A tyrosine on a loop of the target, a Bet v I/Major latex protein domain-containing protein from Asteraceae, met both CDR2 and CDR3 of the starting nanobody. Neighboring loops and one face of a helix made up most of the remaining site.

Target sequence: MTIVSTEVEIFNSFPADKLFKIIANFHKLAPKAAPEIYKSITIIEGDGGVGTILSHVYGDGVPYATSKQKLDAIDVNNLCVDFTVFEGDMLSDYLDSIAHRVKISPTADGGAVYKHTTMFNCKGETKPTEDVLNQTNEGYKKVFKAIEAYILDNPDAY

Starting nanobody: EVQLVESGGGLVQPGGSLRLSCAASGRTISGLALAWYRQAPGKGRELVAGINSRGNTNYADSVKGRFTISRDNAKNTLYLQMNSLRPEDTAVYYCAAIPEWTLFVWRFEEKFFQYWGQGTLVTVSS

Predicted starting complex, target first:
């Protein structure tokens, strides 16, 4: 078993606590902001805290149909969230799981940095290449920007 | 891990047809994005057609309406039906595969493919 990881940082003007609330409500926001990627995200077990299991149904713009993700850790004081894809089309015969860590840090100008780490737990010798890791990061940037645009167009959403 | 072996190439007259096969072994093609690429003498390798794990396809403009890509997951095999062949289709044809790692690998760009067959030659000449 080999872990291959990549990370991306996105700078934005939202204060860190607002950005954390946006991330905490990703399951409500993402299908509205990026329906071509996320058709629905539903809590199927738990209350939104640690141990919560979410079912993702993906949109027509991606090659996957569904996944299940577990919320592994929430650290409100350090603005960090860990979650794991433990079931889904993207795992196939090649991955045991995909782990995610989101860390939000305030910046001196009143904004924040969103850092997203993606960790692929590989079953065998096949591993994502650097090009695939870069595409993964570009994908998460696109999702983040879609949510940002949605919030700007709907300022009372969160 | 996954091994890809192409077959079905050969010499054919313009206007003729060929069906290429790509047999996979070692691992199932379920969950893979698959593609056919070709390389003519002295040229770079180019996408001919791709098919993702959901069955969605993409074709190069030069082959649309003439070529059909398909997959049979039960037989662990990728196919390319080539009709109305032209001399410009002369090339070595390669089978390629990649696990679908990320939400955004929905285009069949060569740099993403991790597994390649050794190729089968198609010659179209009168």
């Amino acid at each position: 078993m080999t872990i291959v990881s990549t990370e991306v940082e996105i700078f934005n003007s939202f204060p860190a606590d607002k950005l954390f609330k946006i991330i905490a409500n990703f399951h409500k926001l993402a299908p509205k902001a990026a329906p071509e990627i996320y058709k629905s995200i539903t809590i199927i077990e738990g209350d939104g805290g640690v141990g919560t299991i979410l079912s993702h149904v993906y949109g027509d713009g991606v090659p996957y149909a569904t996944s299940k993700q577990k919320l592994d850790a929430i650290d409100v004081n350090n603005l960090c969230v860990d979650f794991t894809v433990f079931e889904g089309d993207m795992l196939s015969d090649y991955l045991d799981s995909i782990a995610h860590r989101v860390k939000i840090s305030p910046t001196a100008d009143g904004g924040a940095v969103y850092k997203h780490t993606t960790m692929f737990n590989c079953k065998g010798e096949t591993k994502p290449t650097e090009d695939v890791l870069n595409q993964t990061n570009e994908g998460y940037k696109k999702v983040f920007k879609a949510i940002e645009a949605y919030i700007l167009d709907n300022p009372d959403a969160y | 891990e996954v091994q890809l072996v192409e077959s079905g190439g050969g010499l054919v007259q313009p206007g003729g047809s060929l069906r290429l096969s790509c047999a996979a072994s070692g691992r199932t093609i379920s969950g893979l994005a698959l593609a056919w690429y070709r390389q003519a003498p002295g040229k770079g390798r180019e996408l001919v057609a791709g098919i993702n794990s959901r069955g969605n396809t993409n074709y190069a403009d030069s082959v649309k309406g003439r070529f059909t890509i398909s997959r049979d997951n039960a037989k662990n095999t990728l196919y390319l039906q080539m009709n109305s062949l032209r001399p410009e289709d002369t090339a070595v044809y390669y089978c390629a595969a990649i696990p679908e790692w990320t939400l955004f690998v929905w285009r069949f760009e060569e740099k993403f493919f991790q597994y390649w067959g050794q190729g089968t030659l198609v010659t179209v000449s009168s």

All structures and binding outcomes here were computed, not measured. Numbering is sequential along each chain and follows no antibody scheme. Edited residues belong to the binder, and the residues they touched belong to the target. Each candidate was built on and compared with the baseline, the best design up to that point.

## Candidate 1: P99M/T102S

In CDR3, Pro99 rested on target Tyr94, while Thr102 hydrogen-bonded to Thr136 and, through its backbone, to Tyr64. The pair of edits amounted to a predicted loss for binding and was dropped. No reliable complex emerged. Losing proline's rigidity or threonine's methyl group may have loosened the loop.

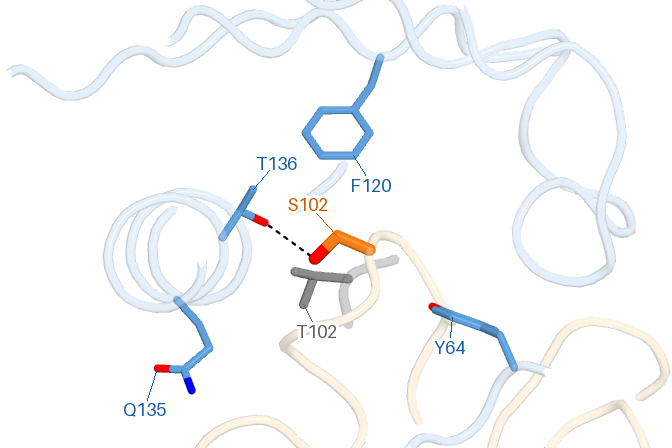
T102S is shown with the old side chain gray, the new one orange, and target Tyr64, Gln135 and Thr136 blue. In every panel, a dashed line is a polar contact in that particular model; the text counts only contacts that most of the models share.

## Candidate 2: L103M/F112Y

Leu103 lay against target Tyr58 and Tyr64, and Phe112 against the helix at Asp131, Val132 and Gln135. These CDR3 edits had little effect on predicted binding and were not kept. Met103 shifted its packing to Val62 and Tyr140, while Tyr112 retained only Asp131. New hydrogen bonds elsewhere may have offset the lost packing.

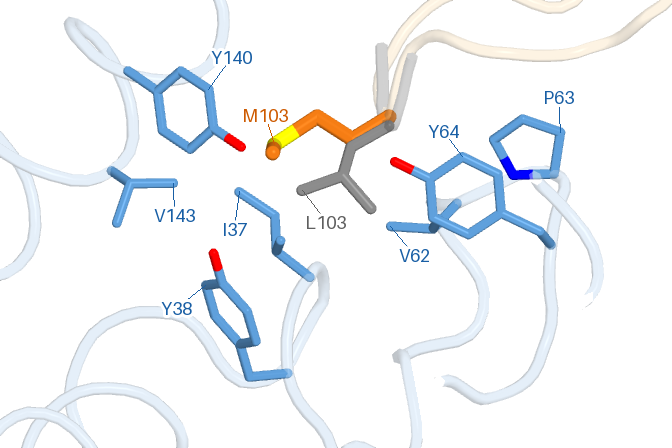
L103M is shown among target Val62, Tyr64 and Tyr140.

## Candidate 3: R27Y/T28I/R54K

In CDR1, Arg27 hydrogen-bonded to the backbone of target Asp93 and leaned on Tyr94, while Thr28 grazed both. Arg54 in CDR2 hydrogen-bonded to the backbone of Gly59, Val62 and Tyr64. The set underperformed the baseline in prediction and was discarded. Its placement was uncertain, but lysine cannot reproduce arginine's fan of hydrogen-bond donors, which was one possible cause.

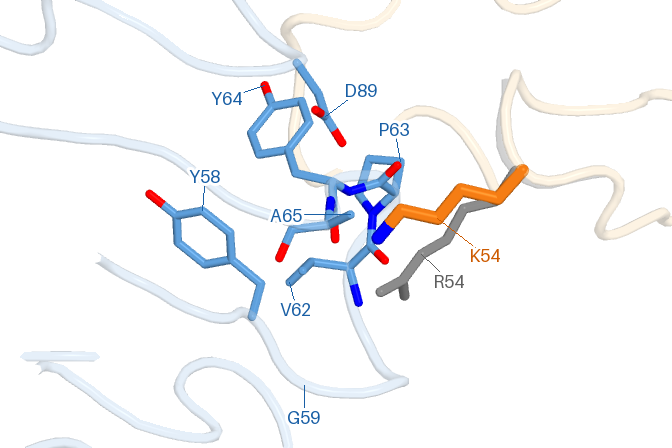
R54K, laid onto the earlier design's pose, is shown beside target Gly59, Val62 and Tyr64.

## Candidate 4: N52T/E100N/W106T

Asn52 in CDR2 scarcely reached target Pro63. In CDR3, Glu100 touched Pro63 and made a backbone hydrogen bond to Tyr64, while Trp106 had no steady partner. Once edited, the binder was expected to grip more tightly, and it became the baseline.

Thr52 now sat against Pro63, Asn100 against Tyr64, and Thr106 against Val62 and Pro63. Binder Arg54 also gained packing on Tyr64. Compact, neutral side chains may have let this target loop settle closer, though no single edit could be credited.

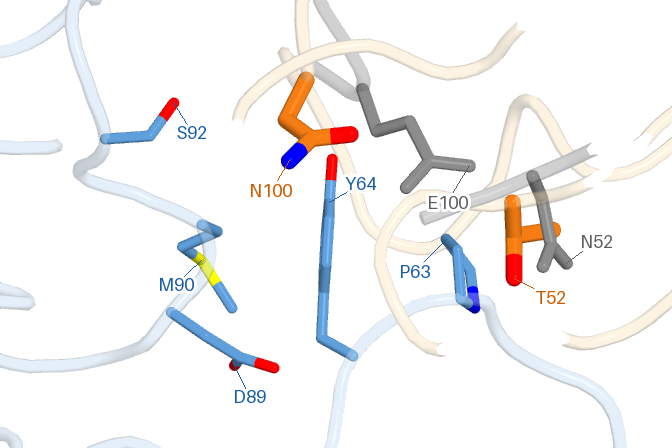
E100N and N52T are shown near target Pro63, Tyr64 and Met90.

## Candidate 5: W101I/R107Q

Trp101 in CDR3 nestled among target Tyr94, Leu95, Thr126, Lys127, Pro128 and Val132, whereas Arg107 made no lasting contact. Predicted affinity after the edits was greatly reduced, so the baseline stood. No dependable pose was found. Isoleucine was probably too small for the space the indole ring had filled, although R107Q may have contributed.

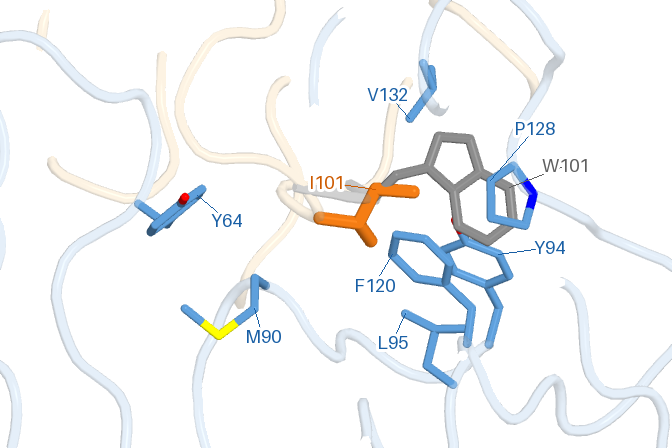
W101I is shown among target Tyr94, Leu95, Pro128 and Val132.

## Candidate 6: S53T/R54K/F104Y

Ser53 brushed target Pro63 and Tyr64, next to the backbone held by binder Arg54. Phe104 in CDR3 lay along the helix at Gln135, Thr136, Gly139, Tyr140 and Val143. In the model, the edits appeared to leave the nanobody worse at binding, and they were dropped. The complex was unresolved. Lysine may have cost hydrogen bonds, or tyrosine's hydroxyl may have suited the largely nonpolar patch poorly.

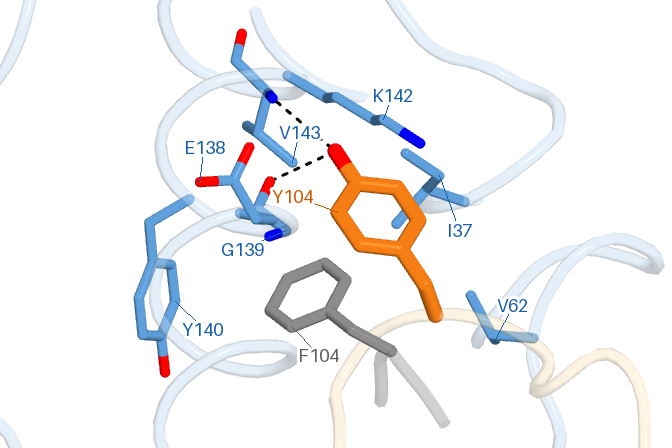
F104Y is shown beside target Gly139, Tyr140, Lys142 and Val143.

## Candidate 7: L32F/F112L

Leu32 in CDR1 touched target Tyr94, and Phe112 covered Asp131, Val132 and Gln135. The edits were a non-event for predicted binding and were not carried forward. Both new side chains kept the same partners, suggesting some freedom in hydrophobic size. Elsewhere, binder Ser53 gained a hydrogen bond to the Pro63 backbone, while binder Phe104 lost part of its helix packing.

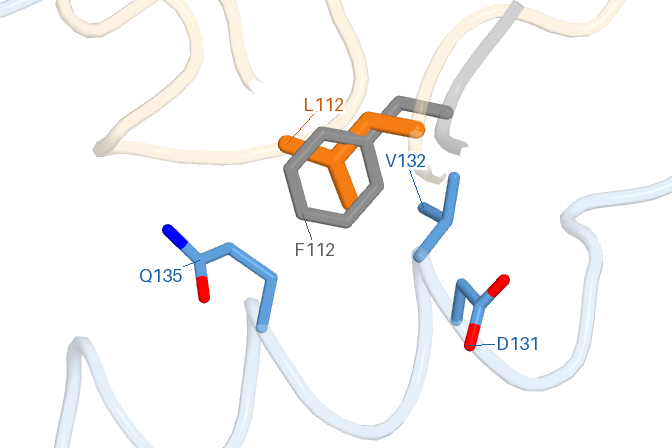
F112L is shown against target Asp131, Val132 and Gln135.

## Candidate 8: L32W/W101M

Leu32 and Trp101 shared target Tyr94, with the tryptophan also reaching Leu95, Pro128 and their neighbors. The edits sharply weakened predicted binding and were discarded. No trustworthy pose remained. Flexible methionine probably replaced the broad, flat ring poorly, and a tryptophan at position 32 may have crowded Tyr94.

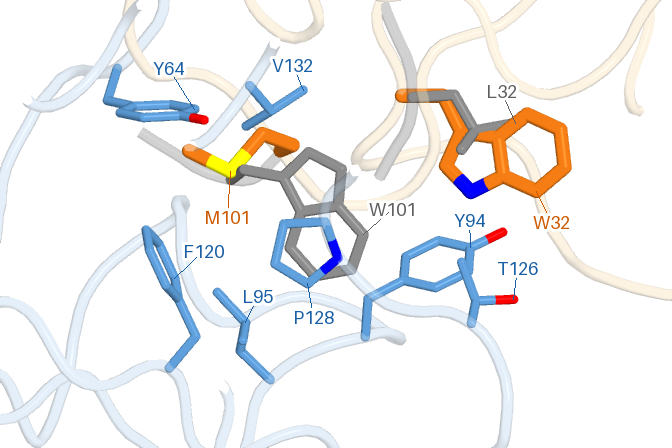
W101M and L32W, laid onto the earlier design's pose, are shown near target Tyr94, Leu95 and Pro128.

## Candidate 9: S53W/P99T/F104I

Ser53 skimmed target Pro63 and Tyr64, Pro99 met Tyr94, and Phe104 covered the helix around Gly139. The set fell far below the baseline in prediction and was dropped. Without a reliable complex, added bulk at 53, a looser backbone at 99 and the missing aromatic ring at 104 all remained plausible causes.

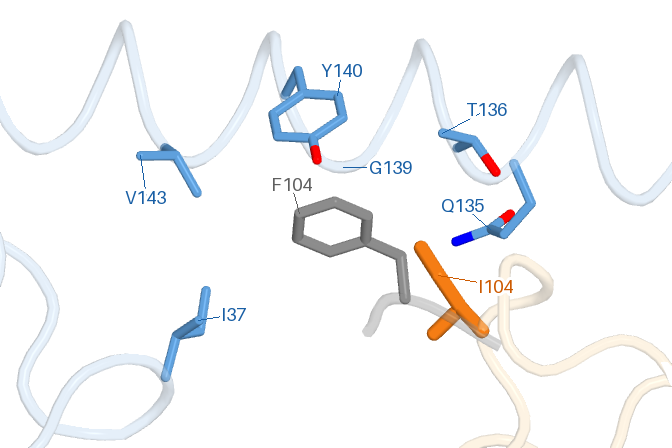
F104I, laid onto the earlier design's pose, is shown near target Ile37, Gly139 and Tyr140.

## Candidate 10: R54I/F104L

Arg54 bonded to the target backbone at Gly59, Val62 and Tyr64, and Phe104 rested on the helix. With both replaced, the binder was expected to hold far more loosely, so the baseline stayed. The binder could not be placed with confidence. Isoleucine's side chain donates no hydrogen bonds and leucine lacks a flat face, and either deficit could have mattered.

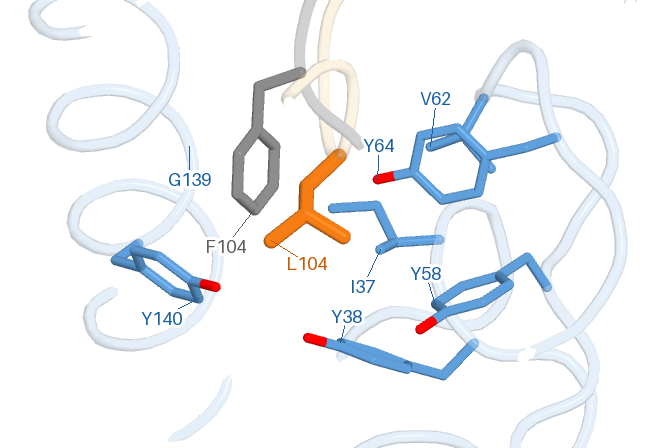
F104L is shown among target Ile37, Tyr64, Gly139 and Tyr140.

## Candidate 11: A33T/F112L

Ala33 in CDR1 had no steady contact, while Phe112 lay on target Asp131, Val132 and Gln135. Predicted affinity improved, and both edits entered the baseline.

Leu112 kept the same helix partners, Thr33 only grazed Pro63, and binder Val105 lost its contact with Gln135. These contacts did not explain the gain. F112L had been neutral alongside L32F, which hinted at a role for Thr33, but neither edit was tested alone.

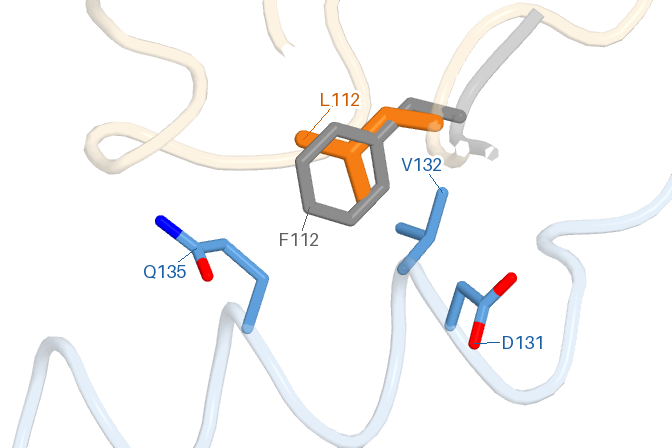
F112L is shown beside target Asp131, Val132 and Gln135.

## Candidate 12: W101V

Trp101 still bridged target Tyr94 and Leu95 on one side and Thr126, Lys127, Pro128 and Val132 on the other. In the model, this lone edit left the nanobody far worse at binding, and it was rejected. No credible pose survived. Here the loss belonged to position 101 alone, and it fitted the isoleucine and methionine candidates: the pocket apparently needed a large aromatic ring.

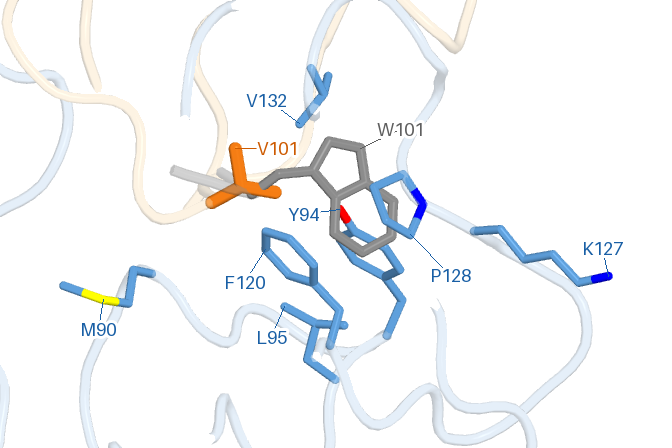
W101V is shown among target Tyr94, Leu95, Pro128 and Val132.

## Candidate 13: R54F/L103M/F104Y

Arg54 hydrogen-bonded to the target loop, Leu103 touched Tyr58, Val62 and Tyr64, and Phe104 touched Thr136, Gly139, Tyr140 and Val143. The edits amounted to a large predicted loss and were discarded.

Phe54 still lay on Pro63, Tyr64 and Ala65, but the hydrogen bonds were gone. Met103 reached Ile37, Gly139 and Tyr140, while Tyr104 shifted toward Glu138 and Lys142. The lost bonds and the displaced ring were both likely contributors.

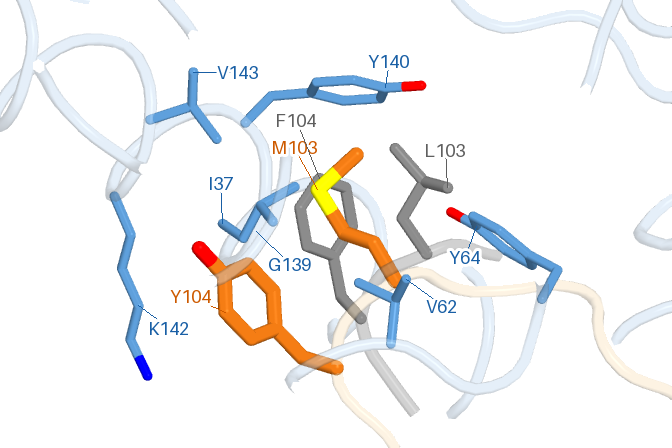
L103M and F104Y are shown near target Ile37, Gly139, Tyr140 and Lys142.

## Candidate 14: N100F/L112Q

Asn100 sat against target Tyr64, and Leu112 against Asp131, Val132 and Gln135. The edits severely weakened predicted binding and were not kept. The resulting geometry was uncertain. Phenylalanine may have been too bulky at 100, or glutamine too polar for a position covering Val132.

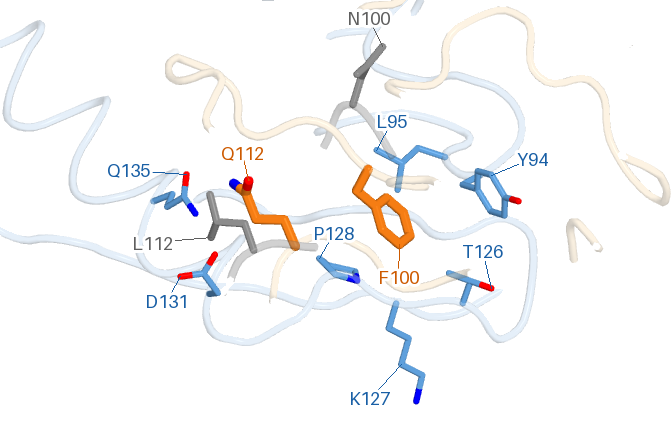
N100F and L112Q are shown with target Tyr94, Pro128, Asp131 and Gln135.

## Candidate 15: L32S/R54V

Leu32 leaned on target Tyr94, and Arg54 held the backbone of Gly59, Val62 and Tyr64. The pair trailed the baseline by a wide predicted margin and was dropped. Ser32 hardly reached Tyr94, while Val54 kept the loop packing without the hydrogen bonds. As with Phe54, packing seemed a poor substitute for those bonds, although the weaker Tyr94 contact could also have counted.

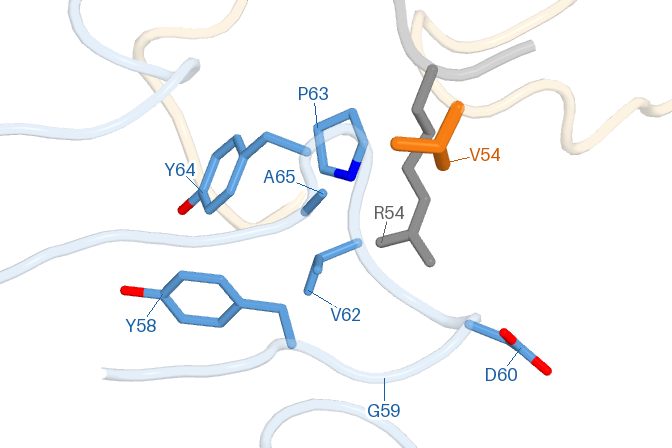
R54V is shown beside target Gly59, Val62, Pro63, Tyr64 and Ala65.

## Candidate 16: L103P

Leu103 rested on target Tyr58, Val62 and Tyr64. Once proline replaced it, the binder was predicted to grip far more tightly, and the edit was kept.

Pro103 retained Val62 and Tyr64 and exchanged Tyr58 for Ile37. So modest a change in contacts did not by itself explain so large a gain. Proline restricts backbone rotation, and it may have held CDR3 in a shape that presented binder Trp101 and Phe104 to the target.

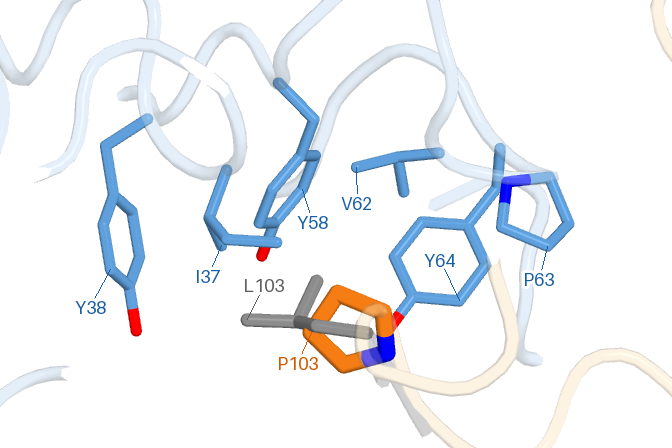
L103P is shown among target Ile37, Tyr58, Val62 and Tyr64.

## The resulting design

Candidate 16 was the best overall. It carried A33T/N52T/E100N/L103P/W106T/F112L and was predicted, with a confidently modeled interface, to bind far better than the starting nanobody.

Final sequence: EVQLVESGGGLVQPGGSLRLSCAASGRTISGLTLAWYRQAPGKGRELVAGITSRGNTNYADSVKGRFTISRDNAKNTLYLQMNSLRPEDTAVYYCAAIPNWTPFVTRFEEKLFQYWGQGTLVTVSS

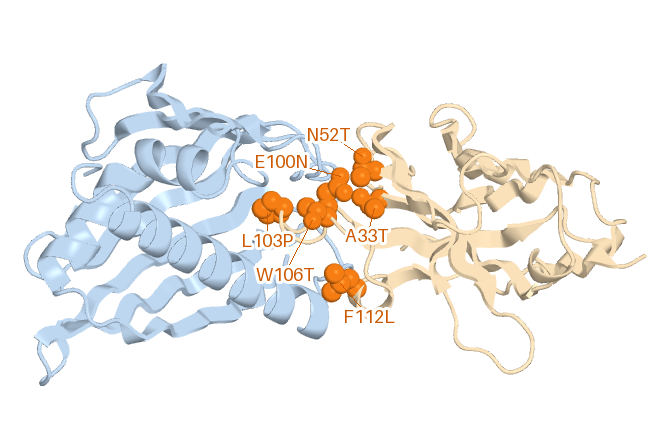
The whole final complex is shown with the target pale blue, the binder pale orange, and side chains that differ from the start as orange spheres.

The predictions favored a binder anchored by tryptophan at 101 between target Tyr94 and Pro128, phenylalanine at 104 on the helix near Gly139, and arginine at 54 bonding to the backbone of the Tyr64 loop. They also favored proline at 103. The evidence was direct for 101 and 103, but came only from combined edits for 54 and 104.

Around these anchors, the preferred designs had compact, neutral side chains at 33, 52, 100 and 106, kept Pro99 and Thr102, and accepted leucine or phenylalanine at 32 and 112. The changes to avoid were smaller aliphatic residues at 101 and, less certainly, any replacement of Arg54 or Phe104 and bulky rings at 53 or 100.